Biochemist: The target is an SH3 domain-containing protein from Sordariales: MKLTSTLTLALPLLTFATPLTLNTRDAGTAKTCSINSQAVVNCRAGPSRDYSIVRIAQPQQQLSIQCMLDGEPIDGEKAWGYIPSWDCWLSIRWTDLGCKRALPTCS

The starting nanobody, numbered sequentially along the chain, is: DVQLVESGGGLVQAGGSLRVSCAASGRTRSIPEMGWFRQAPGKEREFVAAIKIFLGITYYADSVKGRFTISRDSAKNTVYLQMNSLKPEDTAVYYCAAAVRNNRSGYYSDSDFDYWGQGTQVTVSS

Folding the sequences together gives this model.
């Protein structure tokens, strides 16, 4: 599985999809969302503050979010987005306004 | 804090099937990953399978791939291990384990898990 993860930089001749195939209209395609917060935002092992912190997102950082699940409400927002590259969950409360509308529920 | 109780162990003939269960209670909302280990007499405890609770991503030891399936009850904090095509070398005490952090390497050892059950015996006869 090692070689295909270097899709855009790969010298190997293997038949691989470029990142551009990820912009199809298919459901489940990850979306780029921006962090809309003045402070750092924790990305946690699960969709609530009860779970350990895995990574920290910076204000304005752009992240690839795959899907969302309901978890602990943060300022009334129950949705938490999954970031596959980090393997963690971040509250949608701290993302740009269009992020939630673009994301499917995790299945 | 978190309690794990295994059930469903027993005696089964080679080629047979058995399902063991692990019920989690207590502060389970801090547990993103659960798994199964086993220990045969005179041997070190070894990894069998793990599941990431929220997305259902599963990992298996090579010795059980294709024969064992880990799953969870979406409504409860219960994890199952379905063991098919059982062999005498599968005889062991099976332990449920829970971790407060997801494993990111896919390489599992017992030090990656924070909570353990008491174990359930599985015996596979010829």
């Amino acid at each position: 599985m090692k070689l295909t993860s270097t899709l855009t930089l790969a010298l190997p001749l293997l038949t691989f999809a470029t990142p551009l195939t990820l912009n199809t209209r298919d459901a489940g395609t990850a979306k780029t969302c921006s962090i809309n917060s003045q402070a750092v935002v924790n990305c946690r092992a699960g969709p609530s503050r009860d779970y350990s912190i895995v990574r920290i997102a910076q204000p304005q950082q752009q992240l690839s979010i795959q899907c969302m699940l309901d978890g602990e409400p943060i300022d009334g927002e129950k949705a938490w987005g999954y970031i596959p590259s980090w393997d963690c969950w971040l509250s949608i409360r701290w993302t740009d306004l269009g992020c939630k509308r673009a994301l499917p529920t995790c299945s | 804090d978190v309690q794990l109780v295994e059930s469903g162990g027993g005696l089964v003939q080679a080629g047979g099937s058995l399902r063991v269960s692990c019920a989690a209670s207590g502060r389970t909302r801090s547990i993103p990953e659960m798994g199964w280990f086993r220990q045969a007499p005179g041997k070190e405890r070894e990894f069998v399978a793990a599941i990431k609770i929220f997305l259902g991503i599963t990992y298996y030891a090579d010795s059980v791939k294709g024969r064992f399936t880990i799953s969870r009850d979406s409504a409860k904090n219960t994890v199952y291990l379905q063991m098919n095509s059982l062999k005498p070398e599968d005889t062991a005490v099976y332990y449920c384990a829970a971790a407060v952090r997801n494993n990111r390497s896919g390489y599992y050892s017992d030090s990656d898990f924070d909570y353990w059950g008491q174990g359930t015996q599985v015996t596979v006869s010829s």

Structural biologist: All structures and binding outcomes here are computed, not measured.

Biochemist: What does P32I/F54Y/R104K do to the binder?

Structural biologist: P32 in CDR1 rests on target A45 and Y51, and F54 in CDR2 on G46, P47, Y51 and W89. R104 in CDR3 lies against target W86 and hydrogen-bonds to its backbone, near the like-charged R55. The variant is predicted to bind far more weakly. No reliable pose emerges, so no single substitution can be blamed.

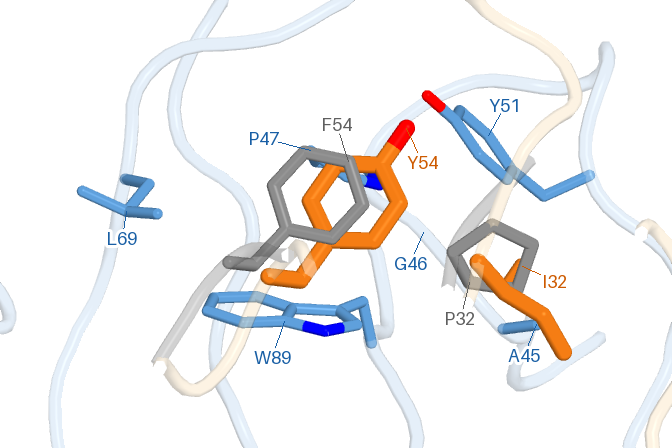
F54Y and P32I are overlaid on the earlier pose near target A45, P47, Y51 and W89, with old side chains gray, new ones orange and target residues blue. Dashes in these pictures mark polar contacts in a single prediction; the discussion ignores those that don't recur across predictions.

Biochemist: And S30Y/L55M/R104A?

Structural biologist: Binder S30 grazes target D50 and Y51, L55 sits against Y82, W89 and C106, and R104 holds W86. This comes out behind in the prediction. In a shifted pose, the tyrosine meets D50, the methionine adds C67, and binder N102 bonds to the D87 backbone. Alanine makes no lasting contact and binder R101 loses a hydrogen bond, losses that may outweigh the gains.

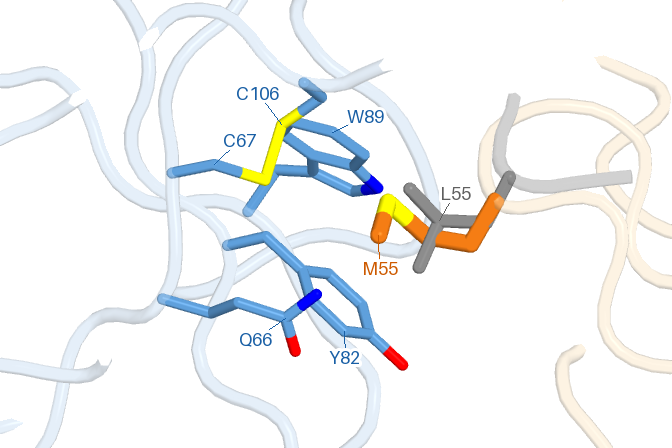
L55M is shown with target C67, Y82, W89 and C106.

Biochemist: What about S30A/F54L/L55F?

Structural biologist: S30 is peripheral, while binder F54 and L55 cover the target's hydrophobic patch around W89. The calculation strongly disfavors the set and finds no dependable pose. Reshaping both neighbors at once may spoil their fit.

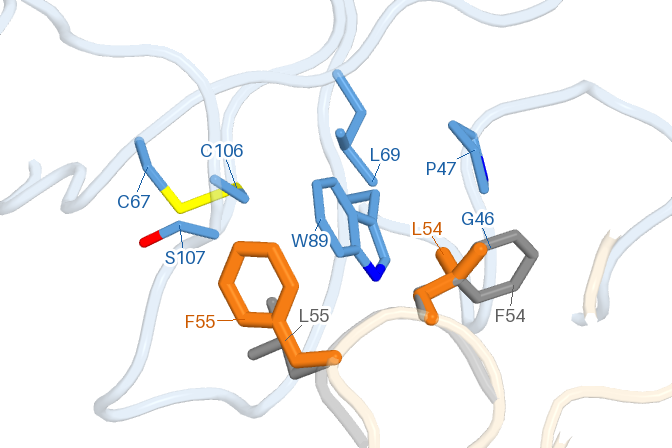
L55F and F54L are overlaid on the earlier pose near target P47, L69, W89 and C106.

Biochemist: How does I31L/V100A/R101A fare?

Structural biologist: Binder I31 brushes target Y51, V100 makes a backbone hydrogen bond with S52, and R101 bonds to the I53 backbone. The variant is expected to be a weaker binder. The pose moves, the first two contacts survive, and A101 has no steady partner. Losing the arginine could matter, but it is not tested alone.

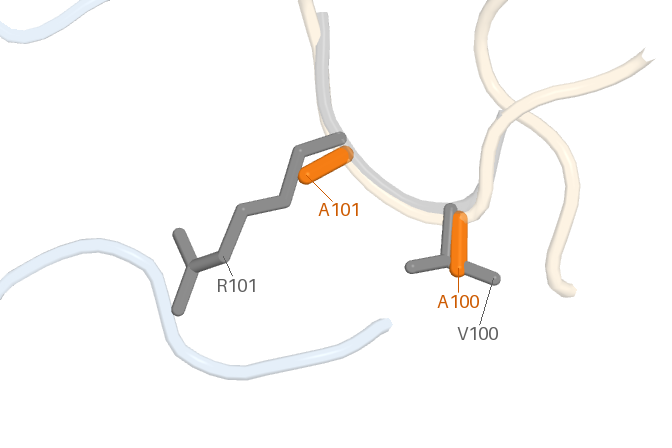
V100A and R101A are shown with the old binder overlaid on the new pose and no target residue close enough to draw.

Biochemist: What happens with L55I alone?

Structural biologist: The leucine touches target Y82, W89 and C106. The variant is predicted to bind more tightly and becomes the baseline. Isoleucine keeps those partners in a shifted pose, so its branching nearer the backbone may suit the patch better. Binder R101 loses its bond to I53, which therefore seems dispensable.

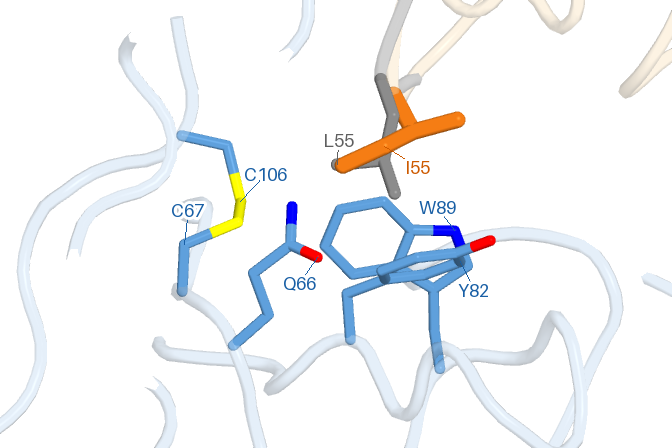
L55I is shown near target Y82, W89 and C106, with the old binder overlaid on the new pose.

Biochemist: And R104K on that baseline?

Structural biologist: Here binder R104 merely sits near the positive target R55. The substitution is predicted to be tolerated, with no real change, so arginine stays. Lysine bonds to the target's S85 backbone and leans on D87, suggesting that either long, positive side chain can serve.

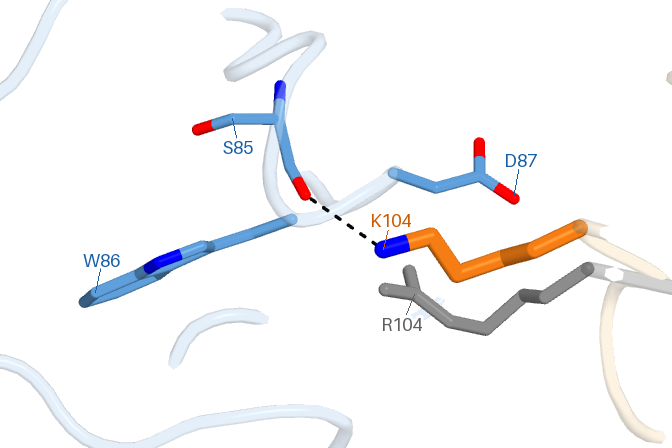
R104K is shown near target S85, W86 and D87, with the old binder overlaid on the new pose.

Biochemist: What comes of P32Q/I55L/T58N?

Structural biologist: Binder P32 lies on target A45 and Y51, I55 occupies the Y82 patch, and T58 has no regular partner. The combination is predicted to be very damaging, leaving no trustworthy pose. Undoing the isoleucine and replacing a rigid proline with polar glutamine are both plausible causes.

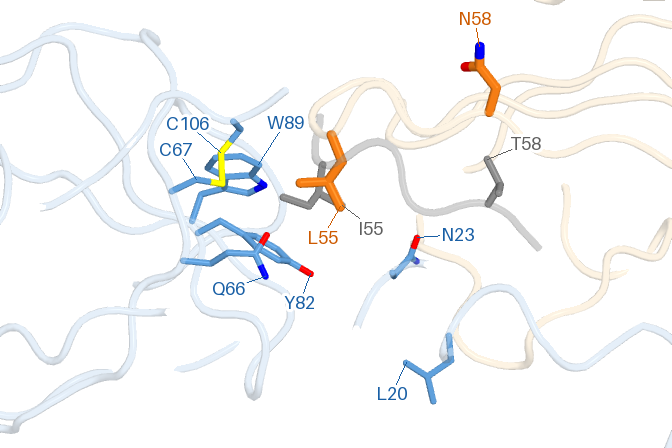
I55L and T58N are shown with target residues including L20, Y82, W89 and C106.

Biochemist: What about F54Y by itself?

Structural biologist: Binder F54 nestles among target G46, P47, Y51, L69 and W89. The variant is predicted to bind more weakly. Tyrosine gains a hydrogen bond to Y51 but loses G46, and binder V100 loses its bond to target S52. The hydroxyl may keep the ring from seating as well.

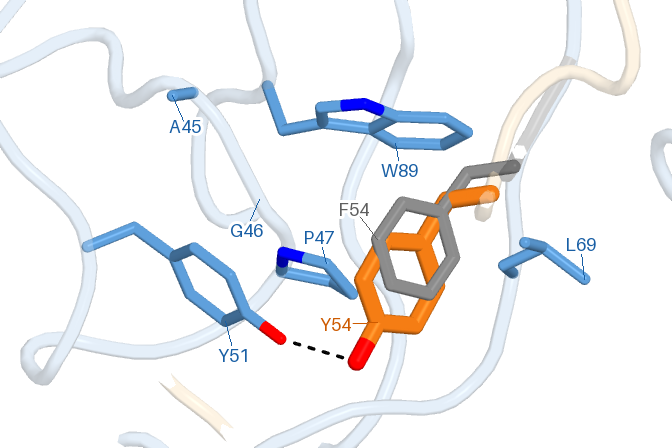
F54Y is shown among target G46, P47, Y51, L69 and W89.

Biochemist: And G56H, in CDR2?

Structural biologist: Binder G56 has no steady contact with the target. The variant falls far behind in the prediction. Histidine bonds to the backbone of target S107, but the pose shifts and binder K52 stops packing against target D87. The loop may need glycine's small size or backbone freedom.

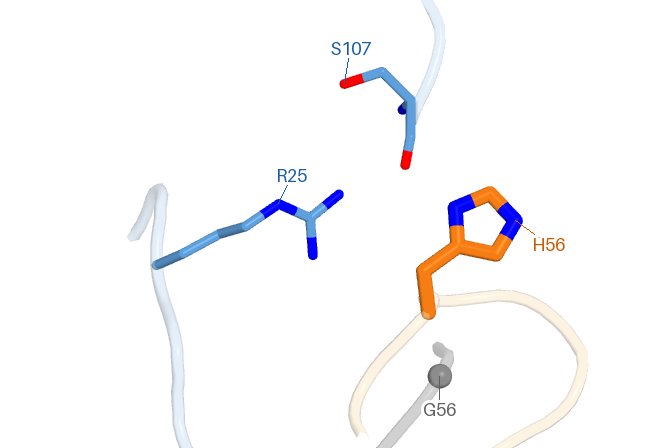
G56H is shown with target R25 and S107.

Biochemist: What does R29K/K52S/I57L do?

Structural biologist: Binder R29 forms a salt bridge with target D50 and a backbone hydrogen bond with Y51. K52 pairs with D87, and I57 skims Y82. This is expected to be a much weaker binder, and its pose is unresolved. Serine cannot replace the lysine's salt bridge, a likely but unisolated cause.

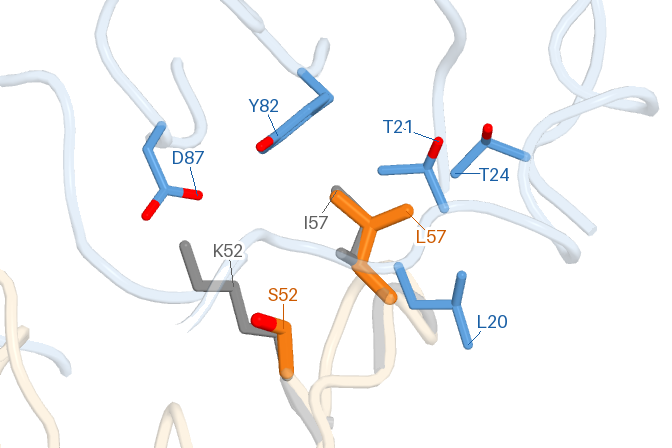
I57L and K52S are overlaid on the earlier pose near target L20, Y82 and D87.

Biochemist: How about Y107F, in CDR3?

Structural biologist: Binder Y107 makes no consistent contact. The prediction is essentially level, and the baseline stands. Although the pose moves, phenylalanine finds no partner either, so the hydroxyl seems unimportant.

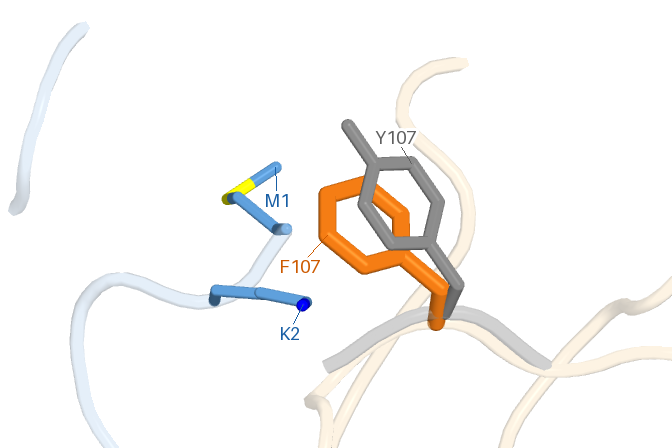
Y107F is shown near target M1 and K2, with the old binder overlaid on the new pose.

Biochemist: And I55L/R104S/D110E?

Structural biologist: Binder I55 contacts target Y82, W89 and C106, R104 is near R55, and D110 has no stable partner. The calculation disfavors this trial. Leucine keeps the same neighbors, serine hydrogen-bonds to target D87, and glutamate stays unengaged. The pose shifts and binder K52 loses its packing on D87, perhaps because of the leucine.

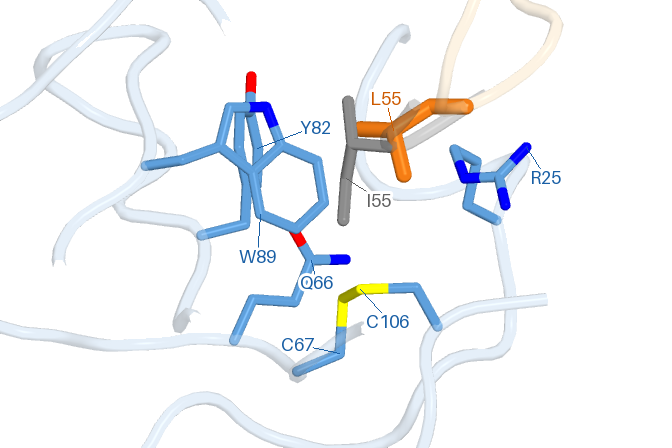
I55L is shown with target C67, Y82, W89 and C106.

Biochemist: What happens with I31P/Y59H/Y107D?

Structural biologist: Binder I31 only just reaches target Y51, and neither Y59 nor Y107 holds a contact. The set is predicted to be advantageous, and all three are carried forward. None of the new residues touches the target steadily, but the pose shifts: binder R29 now packs against Y51, and S30 takes over its backbone hydrogen bond. Proline might shape CDR1 favorably, though the credit cannot be divided.

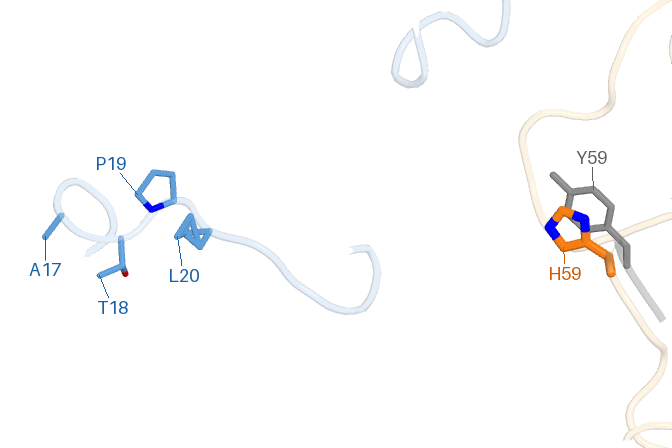
Y59H is shown near target A17, T18, P19 and L20.

Biochemist: From there, what about R29H/S30F/F54R?

Structural biologist: Binder R29 pairs with target D50, S30 bonds to Y51, and F54 lies against P47, Y51 and W89. Predicted binding is far weaker, with no credible pose. Putting a charge into the hydrophobic patch while giving up a salt bridge is probably costly.

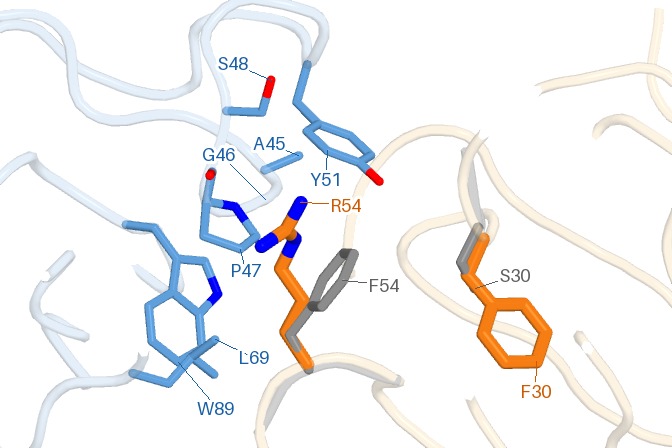
F54R and S30F are overlaid on the earlier pose near target P47, S48, Y51 and W89.

Biochemist: And I55L alone?

Structural biologist: The isoleucine still rests on target Y82, W89 and C106. The reversal comes out far behind in the prediction. Leucine touches the same residues, yet binder K52 again loses its packing on D87. Side-chain shape here may help position the rest of CDR2.

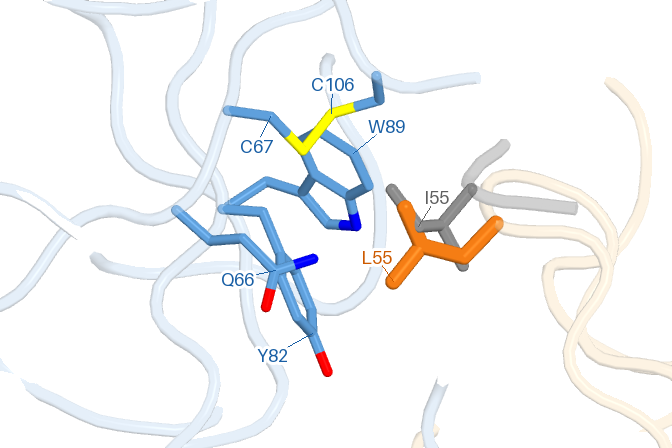
I55L is shown beside target Q66, Y82, W89 and C106.

Biochemist: What does I55Q do?

Structural biologist: It replaces that same isoleucine on target Y82, W89 and C106, and is strongly disfavored by the calculation. Glutamine keeps the two aromatics and hydrogen-bonds to D87, but loses C106. A polar amide seems a poor exchange for hydrophobic fit.

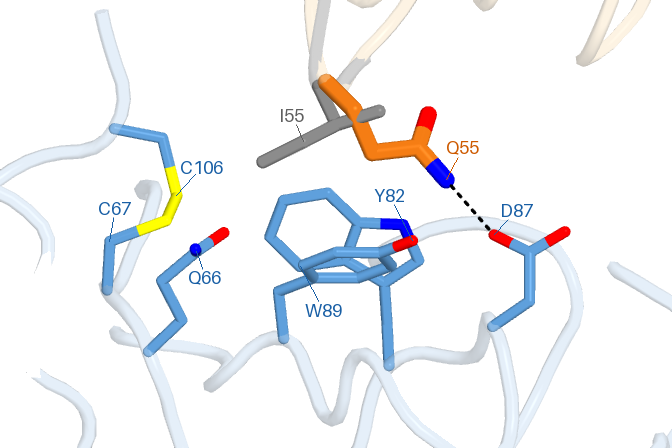
I55Q is shown with target Y82, D87, W89 and C106.

Biochemist: How does R29H/I55R/R104I fare?

Structural biologist: Binder R29 holds target D50 and Y51, and I55 sits in its patch. R104 now bonds to the S85 backbone and lies against D87. The variant is expected to be a far weaker binder. Histidine keeps both partners, but a hydrogen bond replaces the salt bridge. The new arginine bonds to target Q66 and loses C106, while I104 disengages. Any of these losses could contribute.

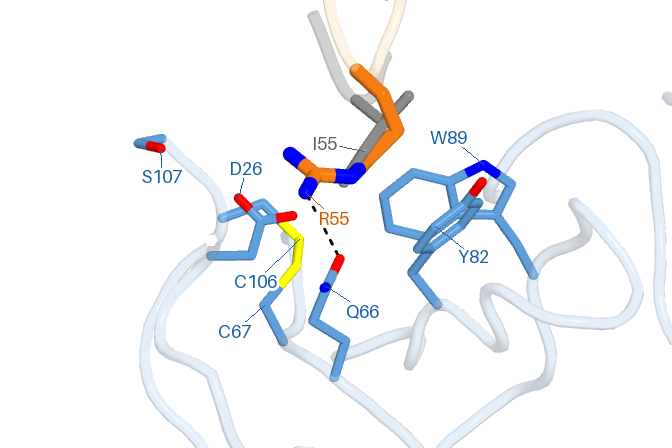
I55R is shown with target Q66, Y82, W89 and C106.

Biochemist: And S30I/I55L/R104S?

Structural biologist: Binder S30 makes its backbone bond with target Y51, I55 meets Y82, W89 and C106, and R104 meets S85 and D87. The variant is predicted to bind more weakly. I30 preserves the bond and leucine keeps the patch, but serine has no steady contact and binder K52 loses its D87 packing. Leucine alone also has that effect, making it the likeliest cause.

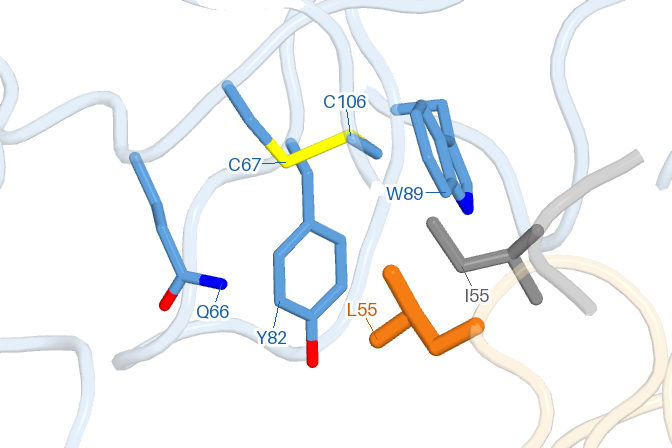
I55L is shown among target Q66, C67, Y82, W89 and C106.

Biochemist: Which design is best overall?

Structural biologist: The one carrying I31P/L55I/Y59H/Y107D. It is predicted to bind far more tightly than the start, though its modelled interface is only moderately confident. Its sequence is: DVQLVESGGGLVQAGGSLRVSCAASGRTRSPPEMGWFRQAPGKEREFVAAIKIFIGITHYADSVKGRFTISRDSAKNTVYLQMNSLKPEDTAVYYCAAAVRNNRSGDYSDSDFDYWGQGTQVTVSS

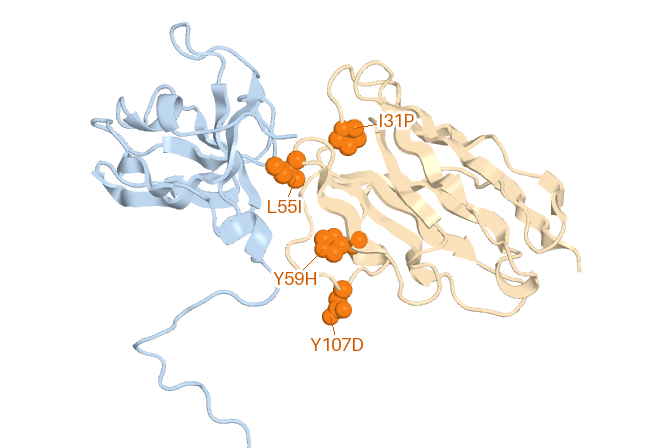
The final complex has the target pale blue, the binder pale orange and the side chains that differ from the start as orange spheres.

Biochemist: So what does this target want from a binder?

Structural biologist: The predictions favor a closely fitted hydrophobic pair in CDR2: phenylalanine at 54 against target G46, P47, Y51 and W89, and isoleucine at 55 against Y82, W89 and C106. Around them, the favored design pairs binder R29 with target D50 and K52 with D87, while P32 and the S30 backbone engage Y51. Binder N102 and R104 also meet D87, and lysine looks acceptable at 104. The case for R29, P32 and K52 is less direct, since none is changed alone. P31, H59 and D107 are favored as a group, apparently acting indirectly.

The predictions argue against tyrosine at binder 54, leucine or polar side chains at 55, and histidine in place of G56. At those positions, an extra hydrogen bond does not appear to repay a disturbed fit.